The target, a bacterial polyketide cyclase, presented a chemically mixed site. Leucine, phenylalanine and methionine side chains lay among basic and acidic ones, so a binder had to cover nonpolar surface while accommodating charges of both signs. All structures and binding effects described here were predicted by computation, and none was measured in a laboratory.

Target sequence: MNDIISANKAIVRDFLETAINQGNFDGAAIHFGPRYVQHNPMIGDGVEGIRKHLSELRRQFPELKAEVKRIAADGDLVVAHVHARRSPADPGLAIVDIFRLEDGKLVEHWEVRQSVPDAAVHGNGMF

Starting binder: RELTRAERERKLARIRAYLERQLEASESLSPEEKAVLREVFGRVEAQALEAPSEELMEVVQEADEVFWPPGEALDEGLRGWAERAREVLRRSQ

In silico complex, binder last:
């Protein structure tokens, strides 16, 4: 049980690093299952939907970086709390990516996001 | 809560870079629409550096947020942003 949870978290970390930070969708695509169900209303369904979306992100933001700040799992779900910066000067976005895995493969995705503000009411940072 | 002029300048420069990259790549925006977007952003930029207001800085923040998520909706987001920005600039007159 814990080995599967740890493996699933490692798969999500590797997917995010490979697809986003390295810009290597084909290398990351080994992680997709037979289906990939998308719930972000701005991303097309299936593997081709996320391929198109990530290609556009890389074109628009060639210095895009995603840093996993914390990651948790419960059953077949992995939740990654991510700081995405579109360029080095960008305060960024806080993104929560939720993946469902079957047999060690990514099969479903949800996402919420919040802009990192230029100022906050406290000094703790957003992460 | 208020940004300094230097902070506004850096933020605007970053957003301008995103805008120009999209204008170079977009096939769905006409040349006329691209010219309007550049002109409107230039006016927002000049006023946000010289005499910012809360409403104008909201327009700047809205522009920043148009660029996430990029893709098919980005050009529609830019059109809507420009209409909003023109309205705010007009009220500043």
């Amino acid at each position: 049980m814990n080995d599967i949870i740890s493996a699933n978290k490692a798969i999500v970390r590797d997917f995010l690093e490979t697809a986003i930070n390295q810009g290597n969708f084909d290398g990351a695509a080994i992680h997709f299952g037979p289906r990939y169900v998308q719930h972000n209303p701005m991303i097309g369904d299936g593997v081709e939907g996320i391929r198109k979306h990530l290609s556009e992100l890389r074109r628009q933001f060639p210095e895009l970086k995603a840093e996993v700040k914390r990651i948790a799992a419960d059953g077949d779900l992995v939740v990654a709390h991510v700081h995405a910066r579109r360029s080095p000067a960008d305060p960024g976005l806080a993104i929560v990516d939720i993946f469902r895995l079957e047999d060690g493969k990514l099969v479903e995705h949800w996402e919420v996001r919040q802009s990192v503000p230029d100022a906050a009411v406290h000094g703790n940072g957003m992460f | 809560r208020e940004l300094t002029r230097a902070e506004r300048e850096r933020k605007l420069a970053r957003i301008r870079a995103y805008l120009e990259r999209q204008l170079e790549a977009s096939e769905s925006l006409s040349p006329e629409e691209k010219a309007v977007l550049r002109e409107v952003f230039g006016r927002v930029e000049a006023q946000a550096l010289e005499a910012p207001s809360e409403e104008l800085m909201e327009v700047v923040q809205e522009a920043d947020e148009v660029f996430w998520p990029p893709g098919e909706a980005l050009d529609e987001g830019l059109r809507g942003w420009a209409e909003r920005a023109r309205e705010v600039l007009r009220r500043s007159q």

In the starting model, binder Trp68 lay against the target's Leu57, Phe61, Leu64 and Leu93, and binder Tyr18 against Phe61 and Arg86. The binder's Lys11, Arg14, Asp64 and Glu72 formed salt bridges with target Asp118, Asp90, Arg86 and Lys52, respectively.

With Q22Y in place, the target was predicted to be engaged better than by the starting binder. The glutamine in helix 1 had hydrogen-bonded to target Arg59, whereas the tyrosine only grazed Gln60. Binder Pro69 gained contact with target His53, and binder Arg21 lost its hydrogen bond to the target's Gln60 backbone. These shifts did not clearly explain the gain. This design became the incumbent.

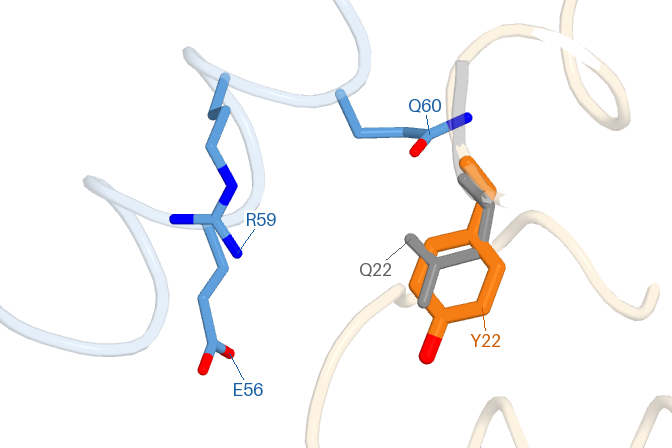
Q22Y near target Glu56, Arg59 and Gln60, with the old side chain gray, the new one orange and target residues blue. Each close-up shows one of several predicted models, with close polar atoms joined by dashes; the text goes by what most predictions agree on, which may be fewer bonds.

A73E probably impaired binding. Both side chains at this helix 4 position rested against target Met42, so the carboxylate may have found nonpolar surface and no charged partner. Binder Tyr18 also lost its backbone hydrogen bond with target Gln60.

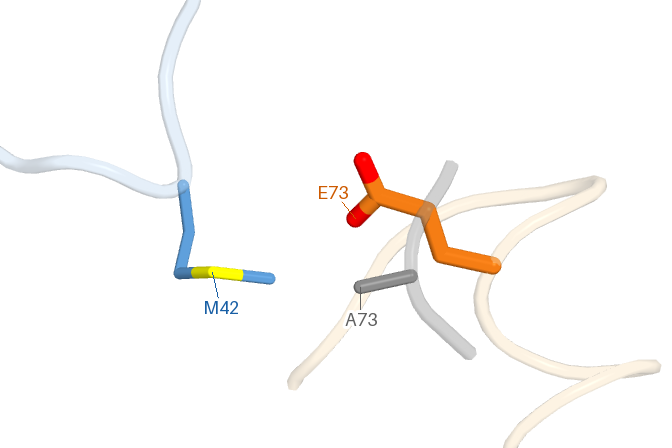
A73E beside target Met42.

Upon V66A, the complex was predicted to form less readily. Neither side chain in helix 3 held a contact with the target, but binder Trp68 drew away from target Phe61 and binder Tyr18 lost a hydrogen bond to target Ser87. The effect was presumably indirect.

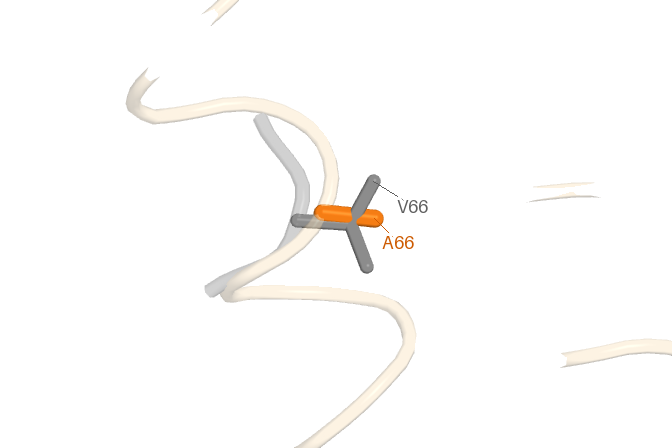
V66A, with no target residue close enough to draw.

Variant E58Q gave about the same predicted affinity as the incumbent. The neutralized helix 3 position lay clear of the target, and the loss of close contact between binder Glu65 and target Ser115 had little apparent cost. The substitution was not kept.

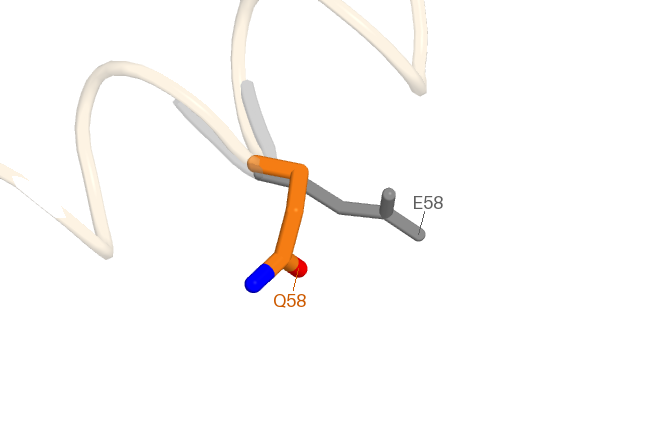
E58Q, with no target residue nearby.

With G42D+P69Q in place, the modelled target was engaged better than by the incumbent. Position 42, in helix 2, stayed off the interface. In the loop after helix 3, Pro69 had touched target Met42 and His53, and glutamine kept only Met42. Binder Trp68 gained contact with target Arg85 and Gly92, and binder Arg21 recovered its hydrogen bond to Gln60 of the target. A more flexible loop may have let the indole settle differently, though neither substitution was tested alone. Both were carried forward.

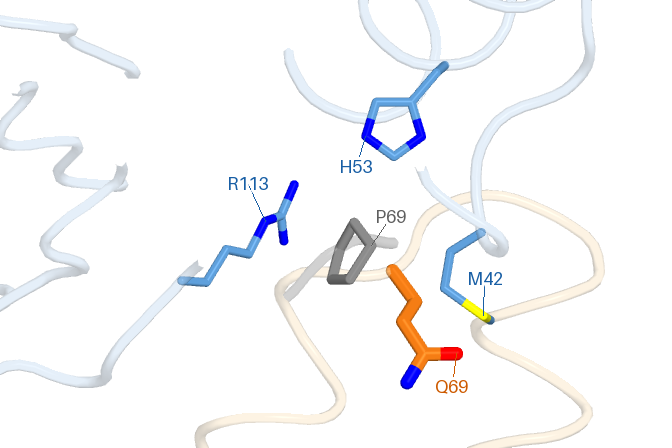
P69Q near target Met42, His53 and Arg113.

Y18E+R21A+Y22R+A63F probably impaired binding severely. In helix 1, Glu18 kept the tyrosine's contact with target Phe61 but not Arg86, Ala21 lost the arginine's hold on the target's Gln60 backbone and Pro62, and Arg22 only brushed Gln60, where tyrosine had by now settled. Phe63 in helix 3 did not engage the target. The thinning of the helix 1 face was a plausible cause, but no single substitution could be blamed.

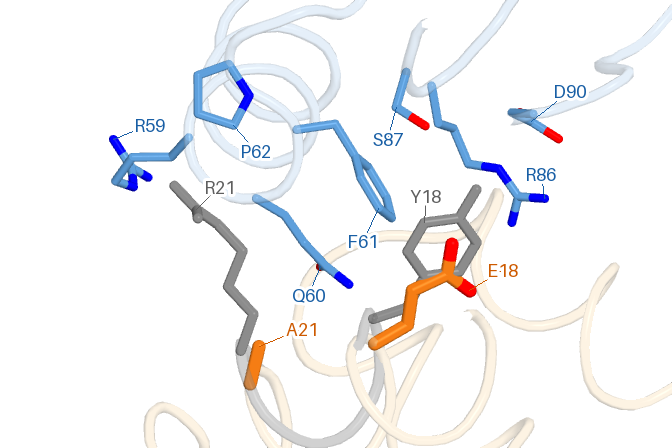
Y18E and R21A near target Gln60, Phe61, Pro62 and Arg86.

Upon R14H, the complex was computed to form less readily. The helix 1 arginine had formed a salt bridge with target Asp90, despite the like charge of target Arg86 nearby. Histidine hydrogen-bonded to Asp90 and touched Pro91, but this shorter, mostly neutral side chain apparently could not replace the ion pair.

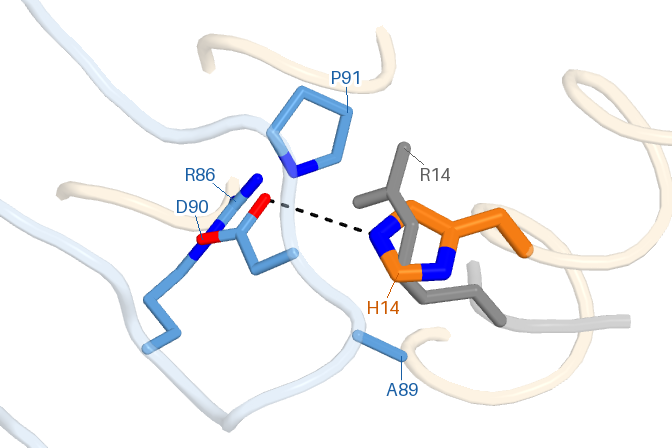
R14H near target Arg86, Ala89, Asp90 and Pro91.

Variant R43A left predicted affinity about level. The helix 2 position had no lasting contact with the target in either form, and although binder Leu3 gained contact with target Ala119, the incumbent stood.

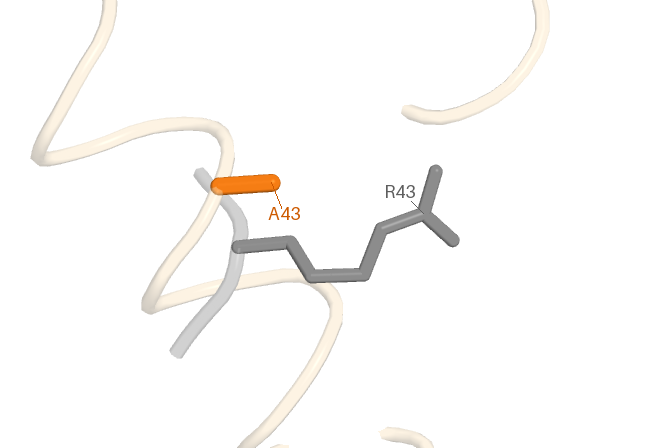
R43A, with no target residue within drawing range.

With R43A+L56V in place, the target was predicted to be engaged about as well as by the incumbent. Position 56, in helix 3, was also away from the interface. Binder Arg14 regained contact with target Ala89, to no evident benefit, and neither substitution was kept.

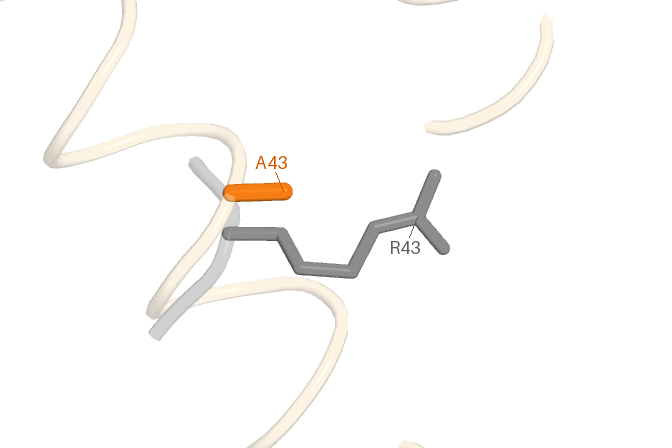
R43A, again with no target residue nearby.

K11Y+F67W probably impaired binding greatly. Tyrosine in helix 1 gave up the lysine's salt bridge with target Asp118, while the larger ring in helix 3 still only skimmed target Leu57, Gln60, Phe61 and Arg86. Binder Arg21 also lost its hydrogen bond. The design appeared to have surrendered polar contacts without gaining any packing.

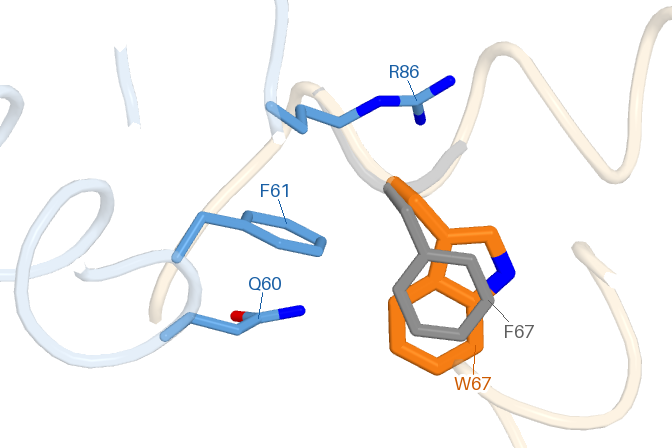
F67W near target Gln60, Phe61 and Arg86.

Upon R86A, the modelled complex formed about as readily. This was the binder's own Arg86, in helix 4, and neither it nor the alanine engaged the target. The incumbent was retained.

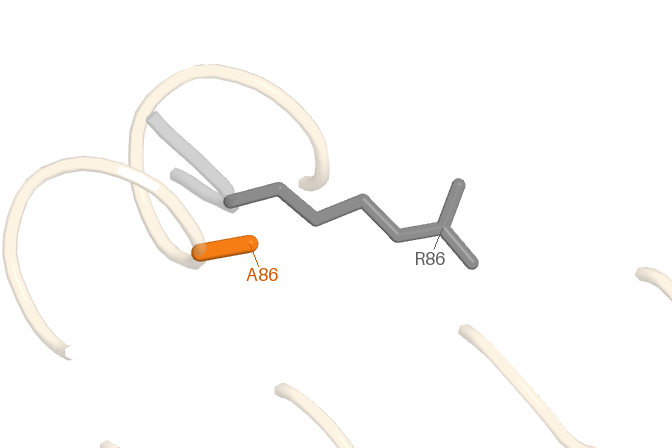
Binder R86A, with no target residue close enough to draw.

Variant L3V+K11A showed a predicted loss of affinity. Leu3, in the binder's N-terminal loop, and Lys11 had both lain against target Asp118, and the shorter replacements hardly reached it. The salt bridge disappeared, as did binder Arg21's hydrogen bond, and either loss could have contributed.

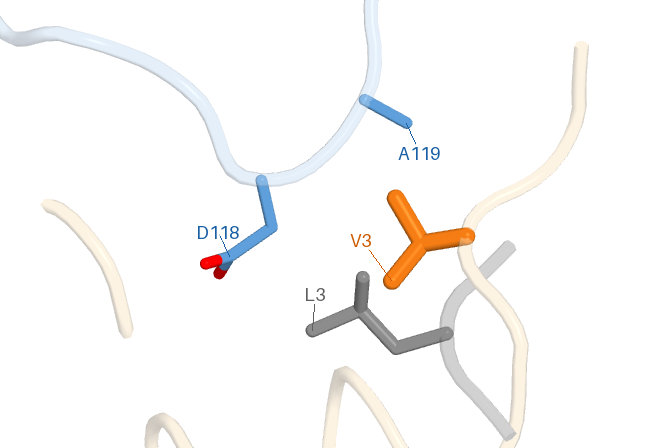
L3V near target Asp118 and Ala119.

With K11T+Y22T in place, the target was predicted to be engaged far worse than by the incumbent. The threonines hydrogen-bonded to target Asp118 and Gln60, respectively. Together, these small polar groups seemed poor replacements for a salt bridge and an aromatic ring.

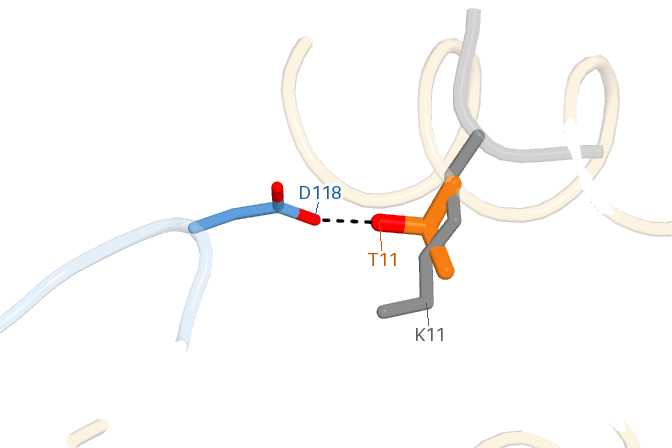
K11T beside target Asp118.

A25E+V66I+F67L+Q69P probably weakened binding by a large margin. Glu25 in helix 1 gained a salt bridge with target Arg59, Leu67 made a backbone hydrogen bond with target Arg86, and Ile66 stayed off the interface. The restored Pro69 traded target Met42 for His53, which binder Pro70 then lost. The result fitted a preference for glutamine at 69, but the contacts did not explain so large a drop.

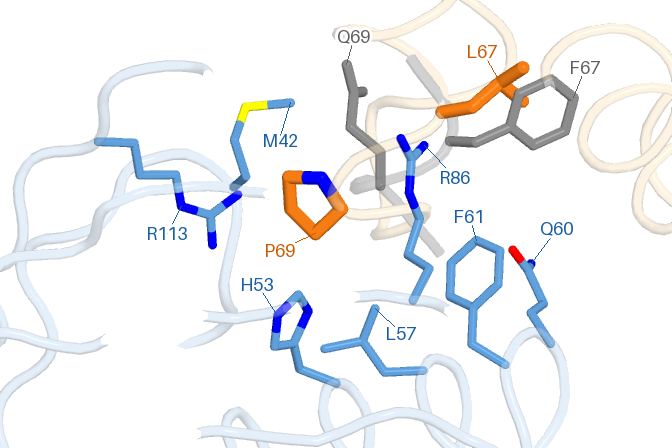
Q69P and F67L near target Met42, His53, Phe61 and Arg86.

Upon K11R+F67Y, the complex was predicted to form less readily. Arginine preserved the salt bridge with target Asp118, but neither it nor binder Leu3 lay closely against that residue any longer. Tyr67 remained as peripheral as the phenylalanine, and binder Arg21 lost its hydrogen bond. Keeping the charge at 11 was not sufficient in this pairing.

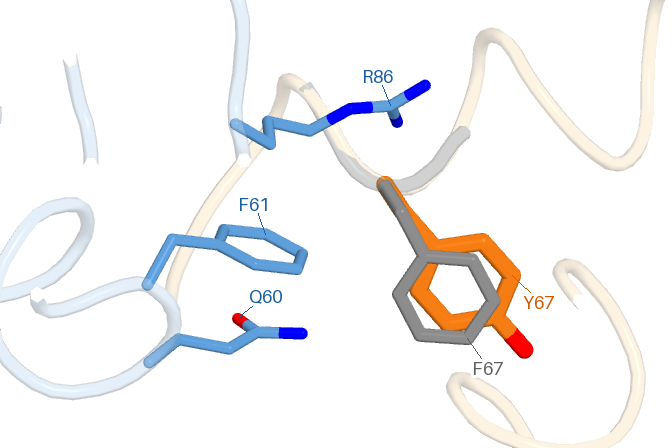
F67Y near target Gln60, Phe61 and Arg86.

Variant K11Q+Y22K+F67Q+P70A had lower predicted affinity. Gln11 touched target Asp118 without an ion pair, Lys22 only grazed Gln60, and Gln67 fell away from Leu57 and Gln60. In the loop, Pro70 had covered target His53, Glu56 and Leu57, whereas alanine reached only Glu56. A new salt bridge from binder Arg14 to target Asp118 apparently did not compensate.

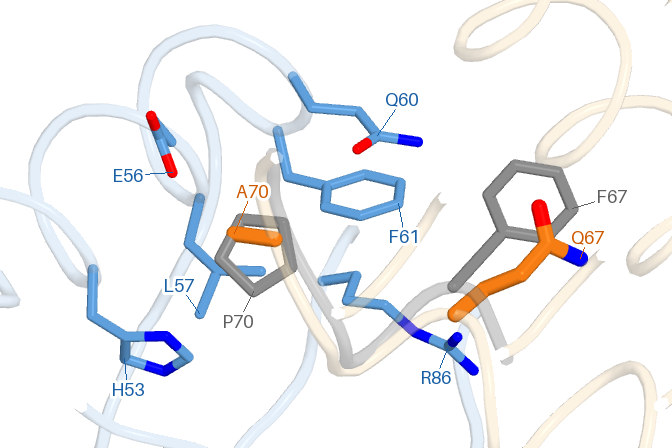
P70A and F67Q near target His53, Glu56, Leu57 and Phe61.

With Q61H+W68E in place, the modelled target was engaged worse than by the incumbent. In helix 3, His61 lost the glutamine's faint contact with target Ser115 and Asp118. Trp68 had spanned target Leu64, Ala84, Arg85, Arg86, Gly92 and Leu93. Glutamate kept only Leu93, adding a hydrogen bond to Ser115 and a backbone one with Arg113, while binder Glu65 lost its own bond to Ser115. The vacated indole site was the likelier cause, though it was not isolated.

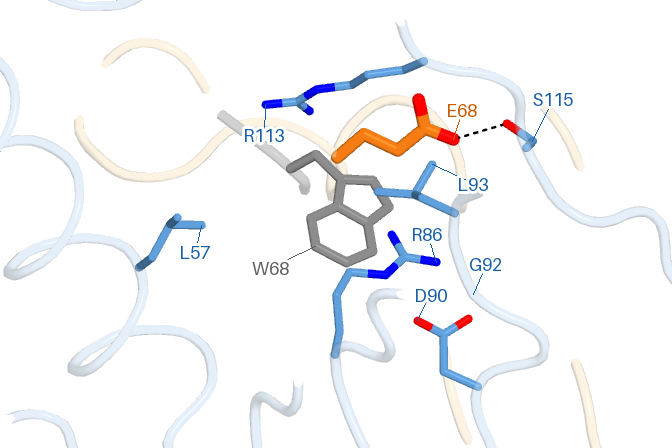
W68E near target Leu57, Arg86, Leu93, Arg113 and Ser115.

E24A probably made little difference to binding. Neither side chain at this helix 1 position engaged the target, and the substitution was not kept.

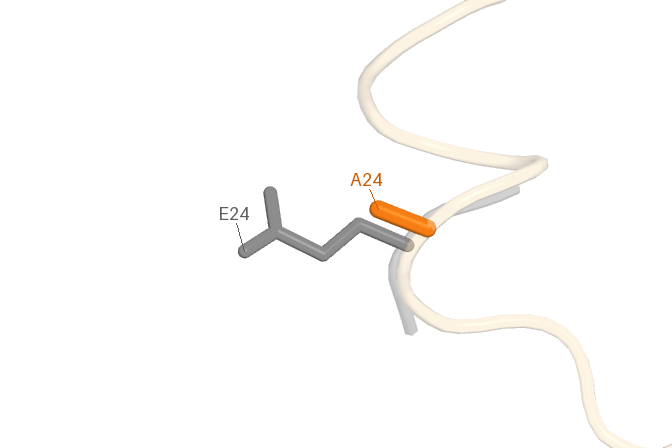
E24A, with no target residue nearby.

Upon A17E+A63L+V66A+A73E, the complex was predicted to form more readily. Positions 17, 63 and 66 stayed clear of the target. Ala73 had only brushed target Met42, whereas Glu73 now formed a salt bridge with Lys52, despite the like charge of Glu56 nearby. Binder Arg14 also regained target Ala89. V66A and A73E had each been unfavorable alone on an earlier incumbent, where Glu73 made no such bridge, so their effects probably depended on context. No one substitution could be credited, and all were carried forward.

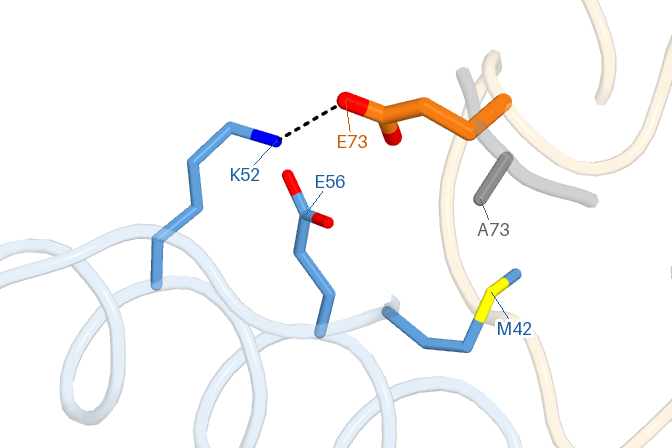
A73E near target Met42, Lys52 and Glu56.

That design, carrying A17E+Q22Y+G42D+A63L+V66A+P69Q+A73E, was the best overall. It was predicted to bind far better than the starting binder, with a confidently modelled interface.

Final binder: RELTRAERERKLARIREYLERYLEASESLSPEEKAVLREVFDRVEAQALEAPSEELMEVVQELDEAFWQPGEELDEGLRGWAERAREVLRRSQ

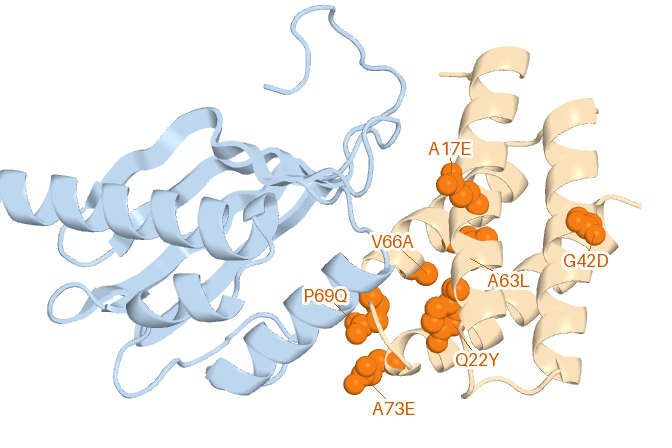
The final complex, with the target pale blue, the binder pale orange and side chains that differ from the start as orange spheres.

For this target, the predictions favored a large aromatic at binder position 68, against target Leu57, Leu64 and Leu93, flanked by Gln69 at Met42 and Pro70 at His53 and Leu57. On helix 1 they favored tyrosines at 18 and 22, along the target's Gln60 and Phe61, with Arg21 reaching the Gln60 backbone. Around these, the preferred binder charges were Lys11 (beside Leu3) for target Asp118, Arg14 for Asp90 and Glu73 where it could reach Lys52. Binder Asp64 and Glu65, never varied, met target Arg86 and Ser115.

The predictions argued against trading salt bridges for neutral hydrogen bonds, putting small or charged side chains in place of the interface aromatics, and replacing binder Phe67, although only Arg14 among these positions was shown to matter by a single loss-making substitution. Removing charges away from the interface brought no predicted gain.